The binder covered a largely hydrophobic surface on a metalloprotease from unclassified Candidatus Hadarchaeia, where two helices flanked a few strands and polar loops lined the rim. The binder itself was a 69-residue miniprotein with three helices.

Target sequence (possibly one domain of the protein): MNLKLKRDGLRAIDGHALKNFPRECCGLLLGKFGKNVIEVEEVVEAENVLGSPVAFEVDAELVFKAIKRAEKSGLELVGIYHSHPNIAAYVSSRDSEIMKLWQGFAWLIVSAAKERVVERKAYMPKDGEIGELEIAVM

Starting binder: GEEEEEEEEERILLELAEYFIRRAERVLRERGLDNEETREELRELRRELRENPFKFRLYLRHAFDPSFR

Here is the predicted structure of the unmutated complex.
Amino acid sequence: MNLKLKRDGLRAIDGHALKNFPRECCGLLLGKFGKNVIEVEEVVEAENVLGSPVAFEVDAELVFKAIKRAEKSGLELVGIYHSHPNIAAYVSSRDSEIMKLWQGFAWLIVSAAKERVVERKAYMPKDGEIGELEIAVM
Amino acid sequence: GEEEEEEEEERILLELAEYFIRRAERVLRERGLDNEETREELRELRRELRENPFKFRLYLRHAFDPSFR
Repeated sequence: MNLKLKRDGLRAIDGHALKNFPRECCGLLLGKFGKNVIEVEEVVEAENVLGSPVAFEVDAELVFKAIKRAEKSGLELVGIYHSHPNIAAYVSSRDSEIMKLWQGFAWLIVSAAKERVVERKAYMPKDGEIGELEIAVM
Repeated sequence: GEEEEEEEEERILLELAEYFIRRAERVLRERGLDNEETREELRELRRELRENPFKFRLYLRHAFDPSFR
């Protein structure tokens, strides 16, 4: 299964990660779910309300407004991206109750050094486990 | 005021919780995982979040920081 992004979208994500280095950043992936693909049409930058290099909390109003705007365009929230400054791209252990809500949700993790993105990995909760998605650029 | 802002945030969190639960139901159905157990689990989660929508902040935090515990 693939997470499919436009080149401009991926450049925006990388740029956001580098601009915020050494702080974590995140954002919303808006698009459409396909049969074997999650297609990202639009990227929305978010801010970490905690201002922390090790923890992240997003503004719920930003998420709500982005979802409402996406619905008007025939899109939906399909995932998020999150940066790891000087840390490898990974996802950690999860509370199983929380995972029920995130089935099929894409998690794009970008590992950033000061002047470049080092790696990108994508993940998706599935059947109580975390699967890896292949990243495809359109 | 503060009370009106808190009521608006509560409304937003409830709408987000409903959005994500409906999304989860759709995904489970599309994968053939929509059974009695998974329906009951989401039903209970919906009840919990309706009783205290502010709990949904924790779900959003985890969703947007999947490296966090």

Every structure and outcome here came from computation, and no affinity was measured. Each variant was built on the best design so far, called the reference, and compared with it. Substitutions always refer to the binder.

## Variant 1: R26A/S67D/F68H

In the starting binder, R26 formed a salt bridge with target E76, S67 lay against target Y90, and F68 grazed target S92 and S93. Incorporating R26A/S67D/F68H reduced predicted affinity, and the variant was dropped. H68 reached Y90, but A26 and D67 found no steady partners. The binder also shifted, losing contacts with target L101, W102 and Q103, which may have outweighed the gain.

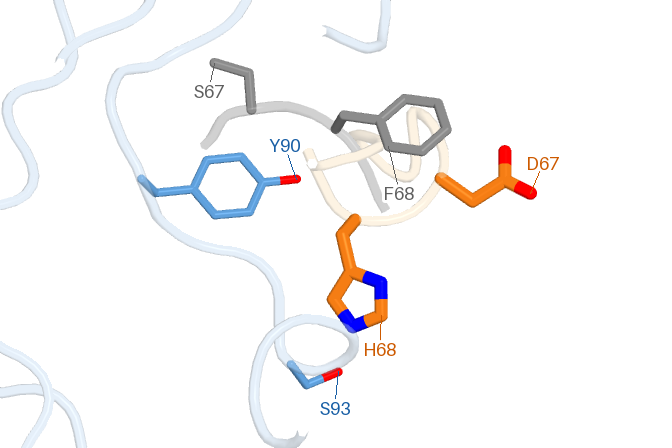
F68H and S67D near target Y90 and S93, with the old binder laid onto the new pose; in close-ups, old side chains are gray, new ones orange and target residues blue. Throughout, dashed lines are the polar contacts of just the one model drawn; a bond that most other predictions lack is treated as absent in the text.

## Variant 2: L42F/R57M/L60I

Binder L42 had no steady contact, R57 brushed target E57, and L60 rested on target A60. Together, L42F/R57M/L60I sharply lowered predicted affinity and were discarded. F42 met target K100, M57 took over A60, and I60 moved to target V58. Binder I12 lost its contacts with A60 and target E61, and binder A63 its backbone hydrogen bond to target W107, suggesting that repacking disturbed the wider fit.

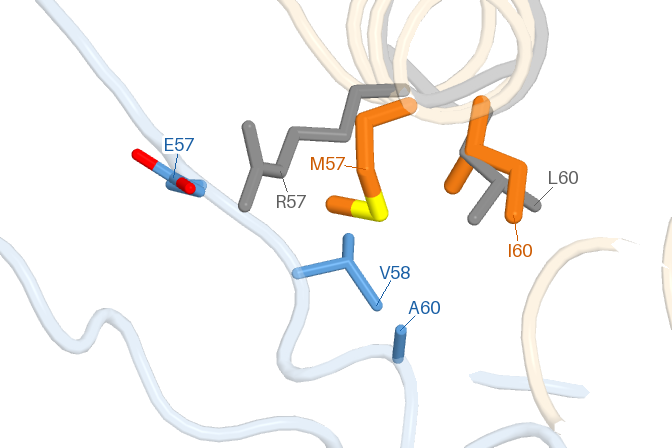
L60I and R57M beside target E57, V58 and A60.

## Variant 3: L13R/L16I

Binder L13 only skimmed target A60, whereas L16 nestled against target A60, V63 and F64. The L13R/L16I variant was predicted to bind far worse and was set aside. No reliable pose emerged. A charge beside this nonpolar patch, or isoleucine's branching close to the helix backbone, could have spoiled the fit.

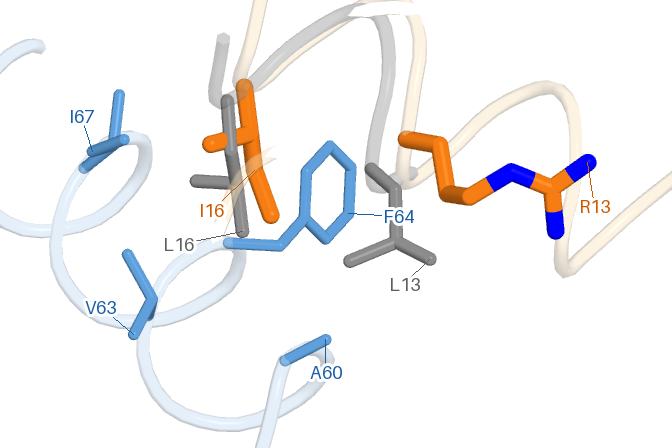
L16I and L13R with target A60, V63, F64 and I67.

## Variant 4: Y59M/F64A

Binder Y59 lay on target I98 and L101, and binder F64 sat among target L28, V58, V63 and I80. The modelled interaction suffered badly with Y59M/F64A, so the reference stood. M59 kept its partners, but the binder shifted and A64 ended up at target V54. Alanine probably could not fill the hydrophobic pocket that had held the ring.

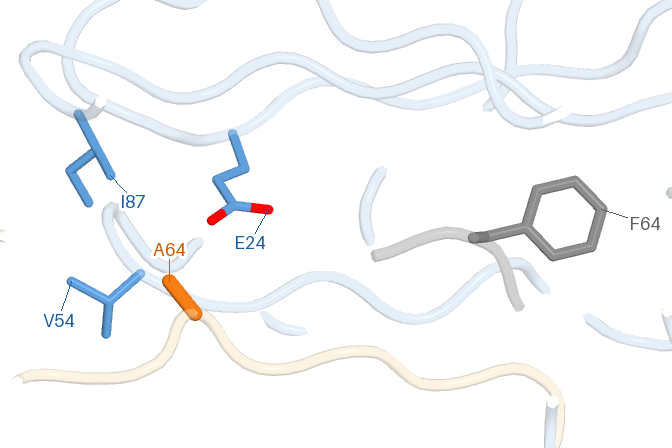
F64A with target E24, V54 and I87, the old binder laid onto the new pose.

## Variant 5: T38N/E41V

On the binder's second helix, T38 made no steady contact and E41 leaned on target K100. Introducing T38N/E41V improved predicted binding, and this became the reference. N38 hydrogen-bonded to target K100 and D127, while V41 packed against K100 and target E97. Better polar pairing and the removal of a negative charge near E97 were both plausible contributors.

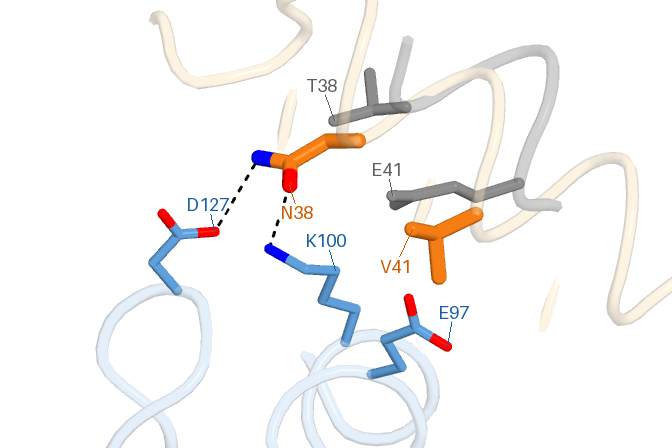
E41V and T38N with target E97, K100 and D127.

## Variant 6: I12Y/L45W/F64I

Binder I12 touched target A60, E61 and F64, and L45 just reached target E97 and L101. Binder F64 occupied its pocket, with its backbone hydrogen-bonded to target H82. Relative to the reference, I12Y/L45W/F64I gave a far poorer predicted binder and was rejected. With no dependable pose, the cause was uncertain: the larger rings may have crowded the interface, or isoleucine may have fitted the pocket badly.

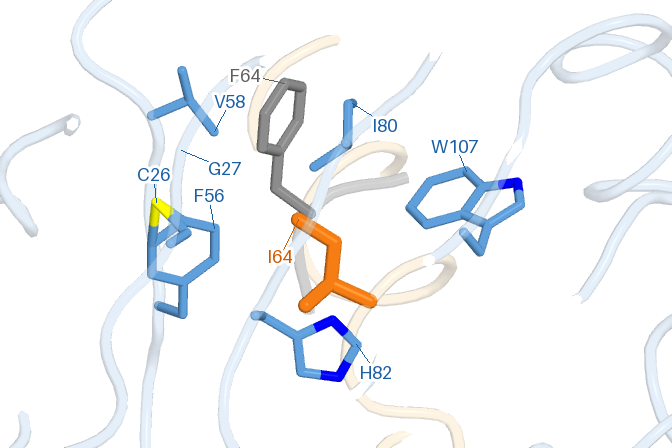
F64I among target C26, G27, F56, V58, I80, H82 and W107.

## Variant 7: R23Q/F68M

Binder R23 lay on target F33, formed a salt bridge with target E76 and hydrogen-bonded to the backbone of target L77 and G104. The backbone of binder F68 bonded to target S92 and R94. Incorporating R23Q/F68M reduced computed affinity, and neither substitution was kept. Q23 retained F33 and L77 but lost G104, and its link to E76 became an ordinary hydrogen bond; M68 kept only R94. Arginine's reach and charge may have suited this site better.

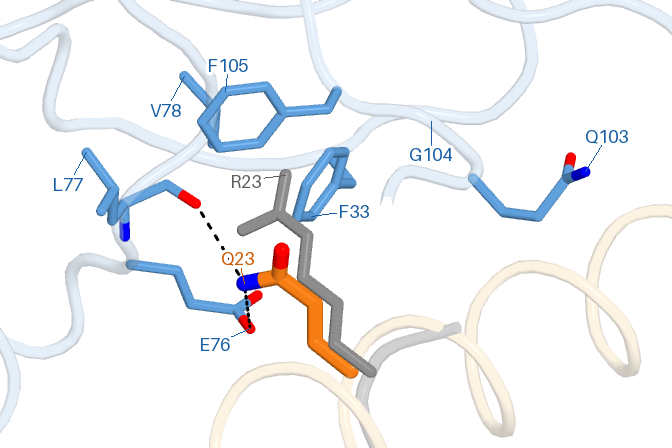
R23Q with target F33, E76, L77, V78, Q103, G104 and F105.

## Variant 8: E15A/L45F/A63F

Binder E15 touched target F64 and paired with target K68, while L45 still made only glancing contact. Binder A63 lay against target W102 and hydrogen-bonded through its backbone to target W107. Here, E15A/L45F/A63F raised predicted affinity, and all three were carried forward.

F63 kept the backbone bond and spread across target L77, I80, W102, F105 and W107, while F45 covered target E97, I98 and L101. A15 still touched F64 but gave up the salt bridge. The rings probably buried hydrophobic surface that the smaller residues had left unfilled, though their separate shares were unknown.

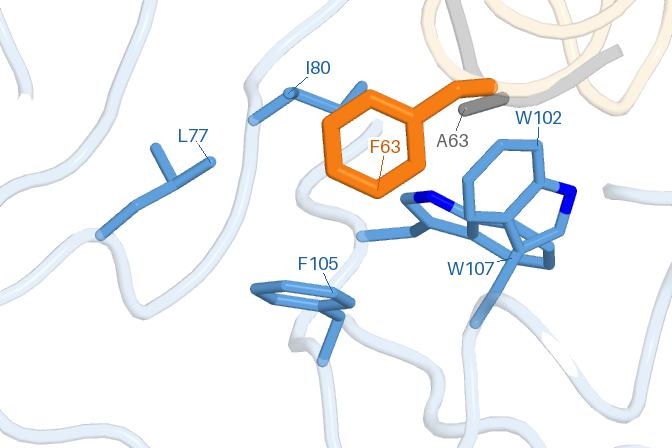
A63F among target L77, I80, W102, F105 and W107.

## Variant 9: L28Y/L33Q/L58I

Binder L28 touched target Q103, L33 touched target D127, and L58 had no steady partner. The L28Y/L33Q/L58I variant was predicted to bind about as well, leaving the reference in place. Y28 extended to target K100 and Q33 hydrogen-bonded to D127, while I58 stayed off the interface and binder N38 stopped packing on K100. These rim contacts may simply have traded against one another.

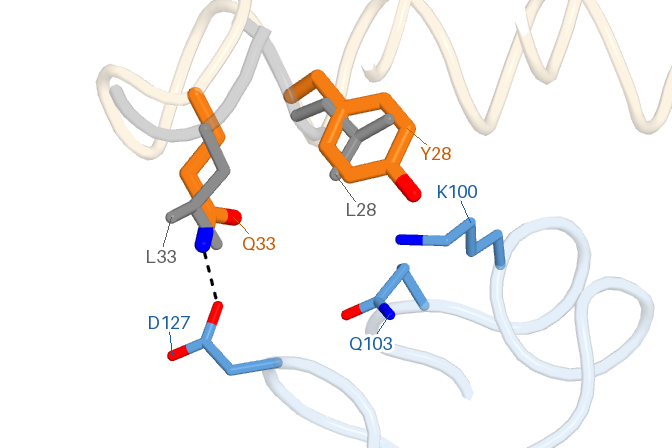
L28Y and L33Q with target K100, Q103 and D127.

## Variant 10: L16K/R23I

Binder L16 sat on target A60, V63 and F64; R23 lay across target F33 and F105 and bonded to the backbone of target Q103. The predicted interaction suffered severely with L16K/R23I, and the pair was discarded. No trustworthy pose was found. Lysine would have brought charge into a nonpolar patch, and isoleucine could not have supplied arginine's side-chain hydrogen bonds, so either might have been responsible.

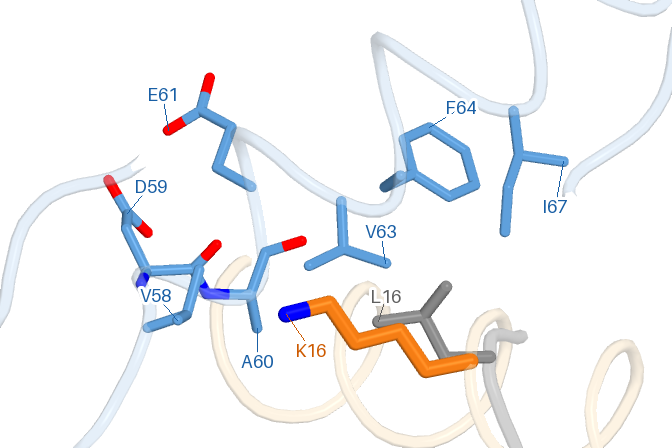
L16K near target A60, V63, F64 and I67, the variant laid onto the earlier design's pose.

## Variant 11: N38Y/F63L

Binder N38 hydrogen-bonded to target K100, and F63 filled the hollow around target W102. Introducing N38Y/F63L brought a decline in predicted binding, so the reference stayed. Y38 touched K100 without the hydrogen bond. L63 kept target I80, W102 and W107 but lost L77, F105 and the backbone bond, consistent with a site that favored the larger ring.

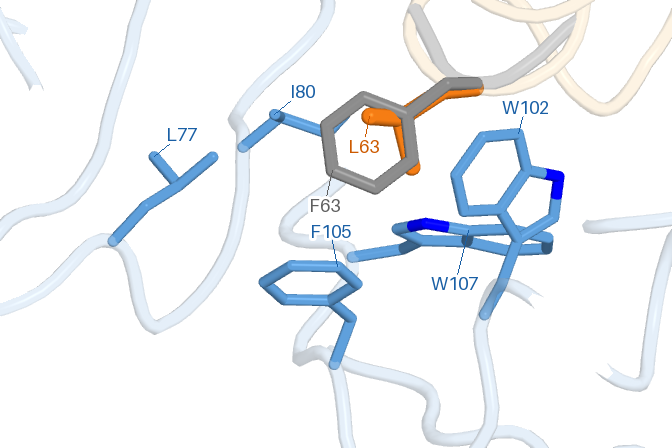
F63L among target L77, I80, W102, F105 and W107.

## Variant 12: S67D/F68A

In the binder's tail, S67 hydrogen-bonded to target H84 and touched target Y90, while F68 lay on target R94. Relative to the reference, S67D/F68A gave an equivalent predicted binder and was not adopted. D67 hydrogen-bonded to the side chain and backbone of target S92, and A68 had no steady contact. Either the ring mattered little or the new bonds offset its loss.

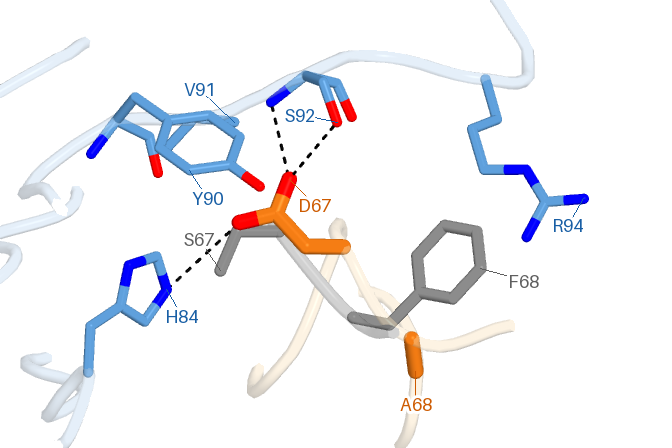
S67D and F68A with target H84, Y90, V91, S92 and R94.

## Variant 13: V27A/S67D

Binder V27 rested on target Q103, and S67 again met target H84 and Y90. Incorporating V27A/S67D boosted predicted affinity, making this the new reference. A27 still touched Q103, D67 met target V91 and bonded to the backbone of target S92, and binder R23 regained its bond to the backbone of target L77. Alanine may have let the first helix settle better. S67D had also appeared in variants that did not improve, so it could not be credited alone.

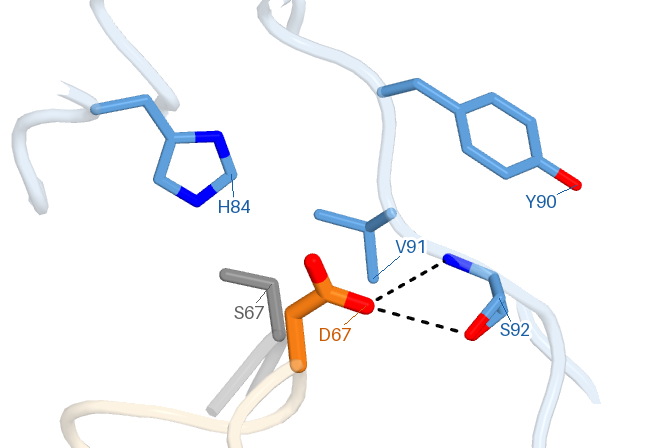
S67D with target H84, Y90, V91 and S92.

## Variant 14: F20Y/I21V/Y59F

Binder F20 packed against target L77, W102 and F105, I21 grazed target L101, and Y59 covered target I98, L101 and W102. The effect of F20Y/I21V/Y59F was a steep fall in predicted affinity, and none was retained. Y20 left L77 and F105 and hydrogen-bonded to the backbone of L101, V21 lost touch, and F59 lost I98. The added hydroxyl may have drawn the ring at position 20 out of its hydrophobic seat.

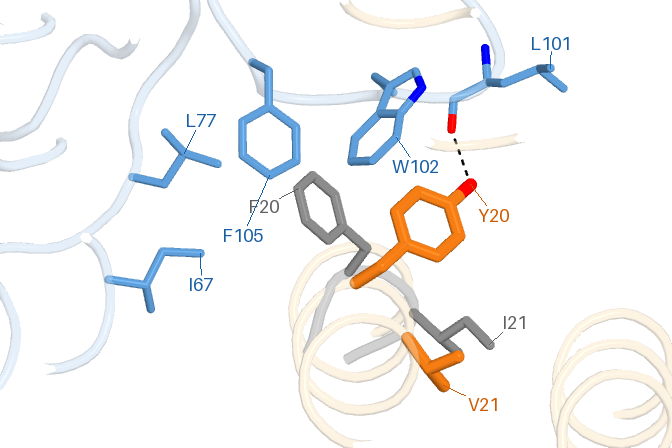
F20Y and I21V with target I67, L77, L101, W102 and F105.

## Variant 15: A27L/F45K

Binder A27 touched target Q103, and F45 covered target E97, I98 and L101. The A27L/F45K variant was predicted to bind worse and was dropped. L27 moved to target G104, while K45 formed a salt bridge with E97 but abandoned I98 and L101. The charge pair probably did not repay the lost hydrophobic packing, although the bulkier L27 may also have contributed.

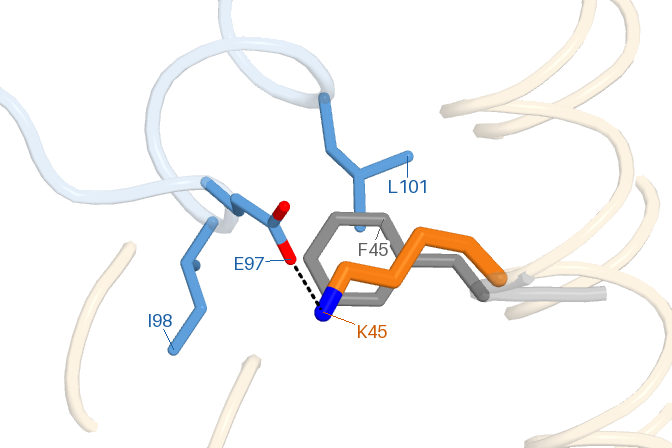
F45K beside target E97, I98 and L101.

## Variant 16: N38Y/F64Y

Binder N38 bonded to target K100, and binder F64 was enclosed by target C26, L28, V58, V63 and I80. The computed interaction suffered greatly with N38Y/F64Y, and the reference was unchanged. The pose could not be placed with confidence. Because N38Y had earlier accompanied a milder decline, suspicion fell on Y64, whose hydroxyl may have lacked room or a partner in the pocket.

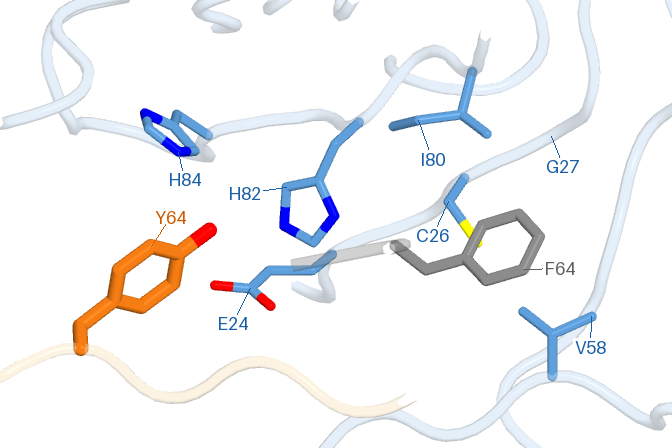
F64Y near target C26, V58, I80 and H82, the variant laid onto the earlier design's pose.

## Variant 17: R31M/D65Q

Binder R31 hydrogen-bonded to target Q103 and the backbone of target P125. Binder D65 touched target H82 and sat near the similarly charged target E24. Introducing R31M/D65Q produced no real shift in predicted binding, and the pair was not kept. Q65 hydrogen-bonded to E24 and the backbone of target F56, whereas M31 merely lay on target K126. Relief of repulsion at one site may have balanced lost bonds at the other.

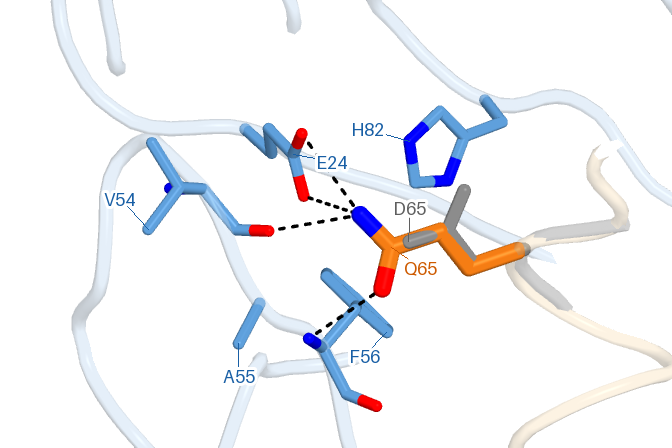
D65Q with target E24, V54, A55, F56 and H82.

## Variant 18: R26K/F45Y

Binder R26 paired with target E76, and F45 lay over target E97, I98 and L101. Relative to the reference, R26K/F45Y was predicted to bind equivalently and was not taken forward. K26 lost the salt bridge, while Y45 preserved the ring's packing and added a hydrogen bond to the backbone of I98. This site apparently had room for a hydroxyl, and the bridge seemed dispensable, unless the two effects cancelled.

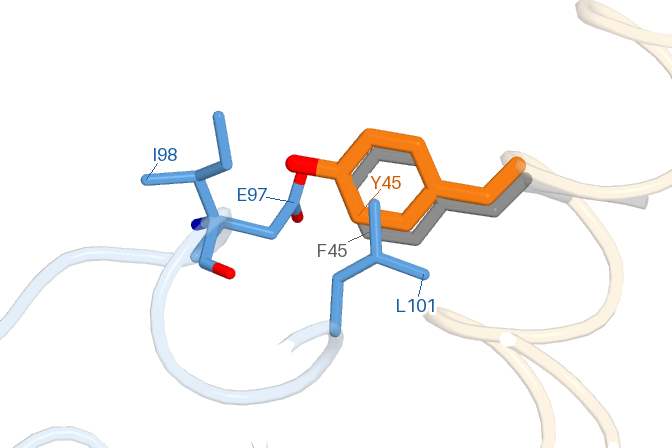
F45Y beside target E97, I98 and L101.

## Variant 19: F20L/A27V/R61G

Binder F20 contacted target L77, W102 and F105, A27 touched target Q103, and R61 formed a salt bridge with target E57. Incorporating F20L/A27V/R61G greatly reduced predicted affinity, so the reference held. L20 no longer reached L77, V27 only brushed Q103, and G61 lost E57; binder R23 also lost target E76. Thinner packing and a helix loosened by glycine were both plausible causes.

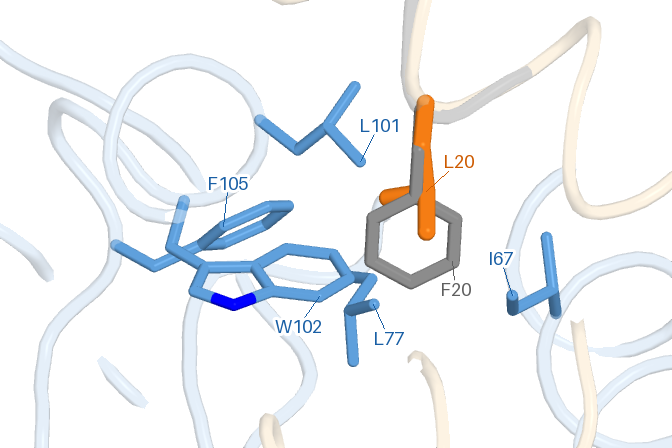
F20L with target I67, L77, L101, W102 and F105.

## The final design and what the target favored

Variant 13 was the best overall. It carried E15A/V27A/T38N/E41V/L45F/A63F/S67D, had a confidently modelled interface, and was predicted to bind far better than the starting design.

Final binder: GEEEEEEEEERILLALAEYFIRRAERALRERGLDNEENREVLREFRRELRENPFKFRLYLRHFFDPDFR

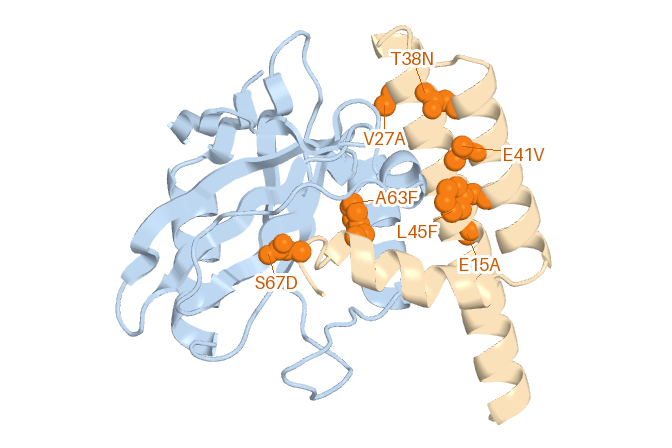
The final complex, with the target pale blue, the binder pale orange and side chains that differ from the start as orange spheres.

The predictions favored a hydrophobic core built on phenylalanines: binder F64 in the pocket formed by target L28, V58, V63 and I80, and binder F63 and F20 against target L77, W102 and F105. Beside these, they favored leucine at binder position 16, on target A60, V63 and F64, and phenylalanine or tyrosine at position 45, over target I98 and L101.

Around that core, the preferred binder residues were arginine at 23, reaching target E76 and nearby backbone, a small residue at 27, and asparagine at 38 with valine at 41 beside target K100. Rim positions 26, 28, 31, 33, 65 and 68 appeared more forgiving, and extra hydrogen bonds there did not reliably help.

Because substitutions always came in groups, these assignments remained inferences. The predictions argued against shrinking the core phenylalanines, adding a hydroxyl at binder positions 20 or 64, and replacing the hydrophobic residues at 16 or 45 with charged ones.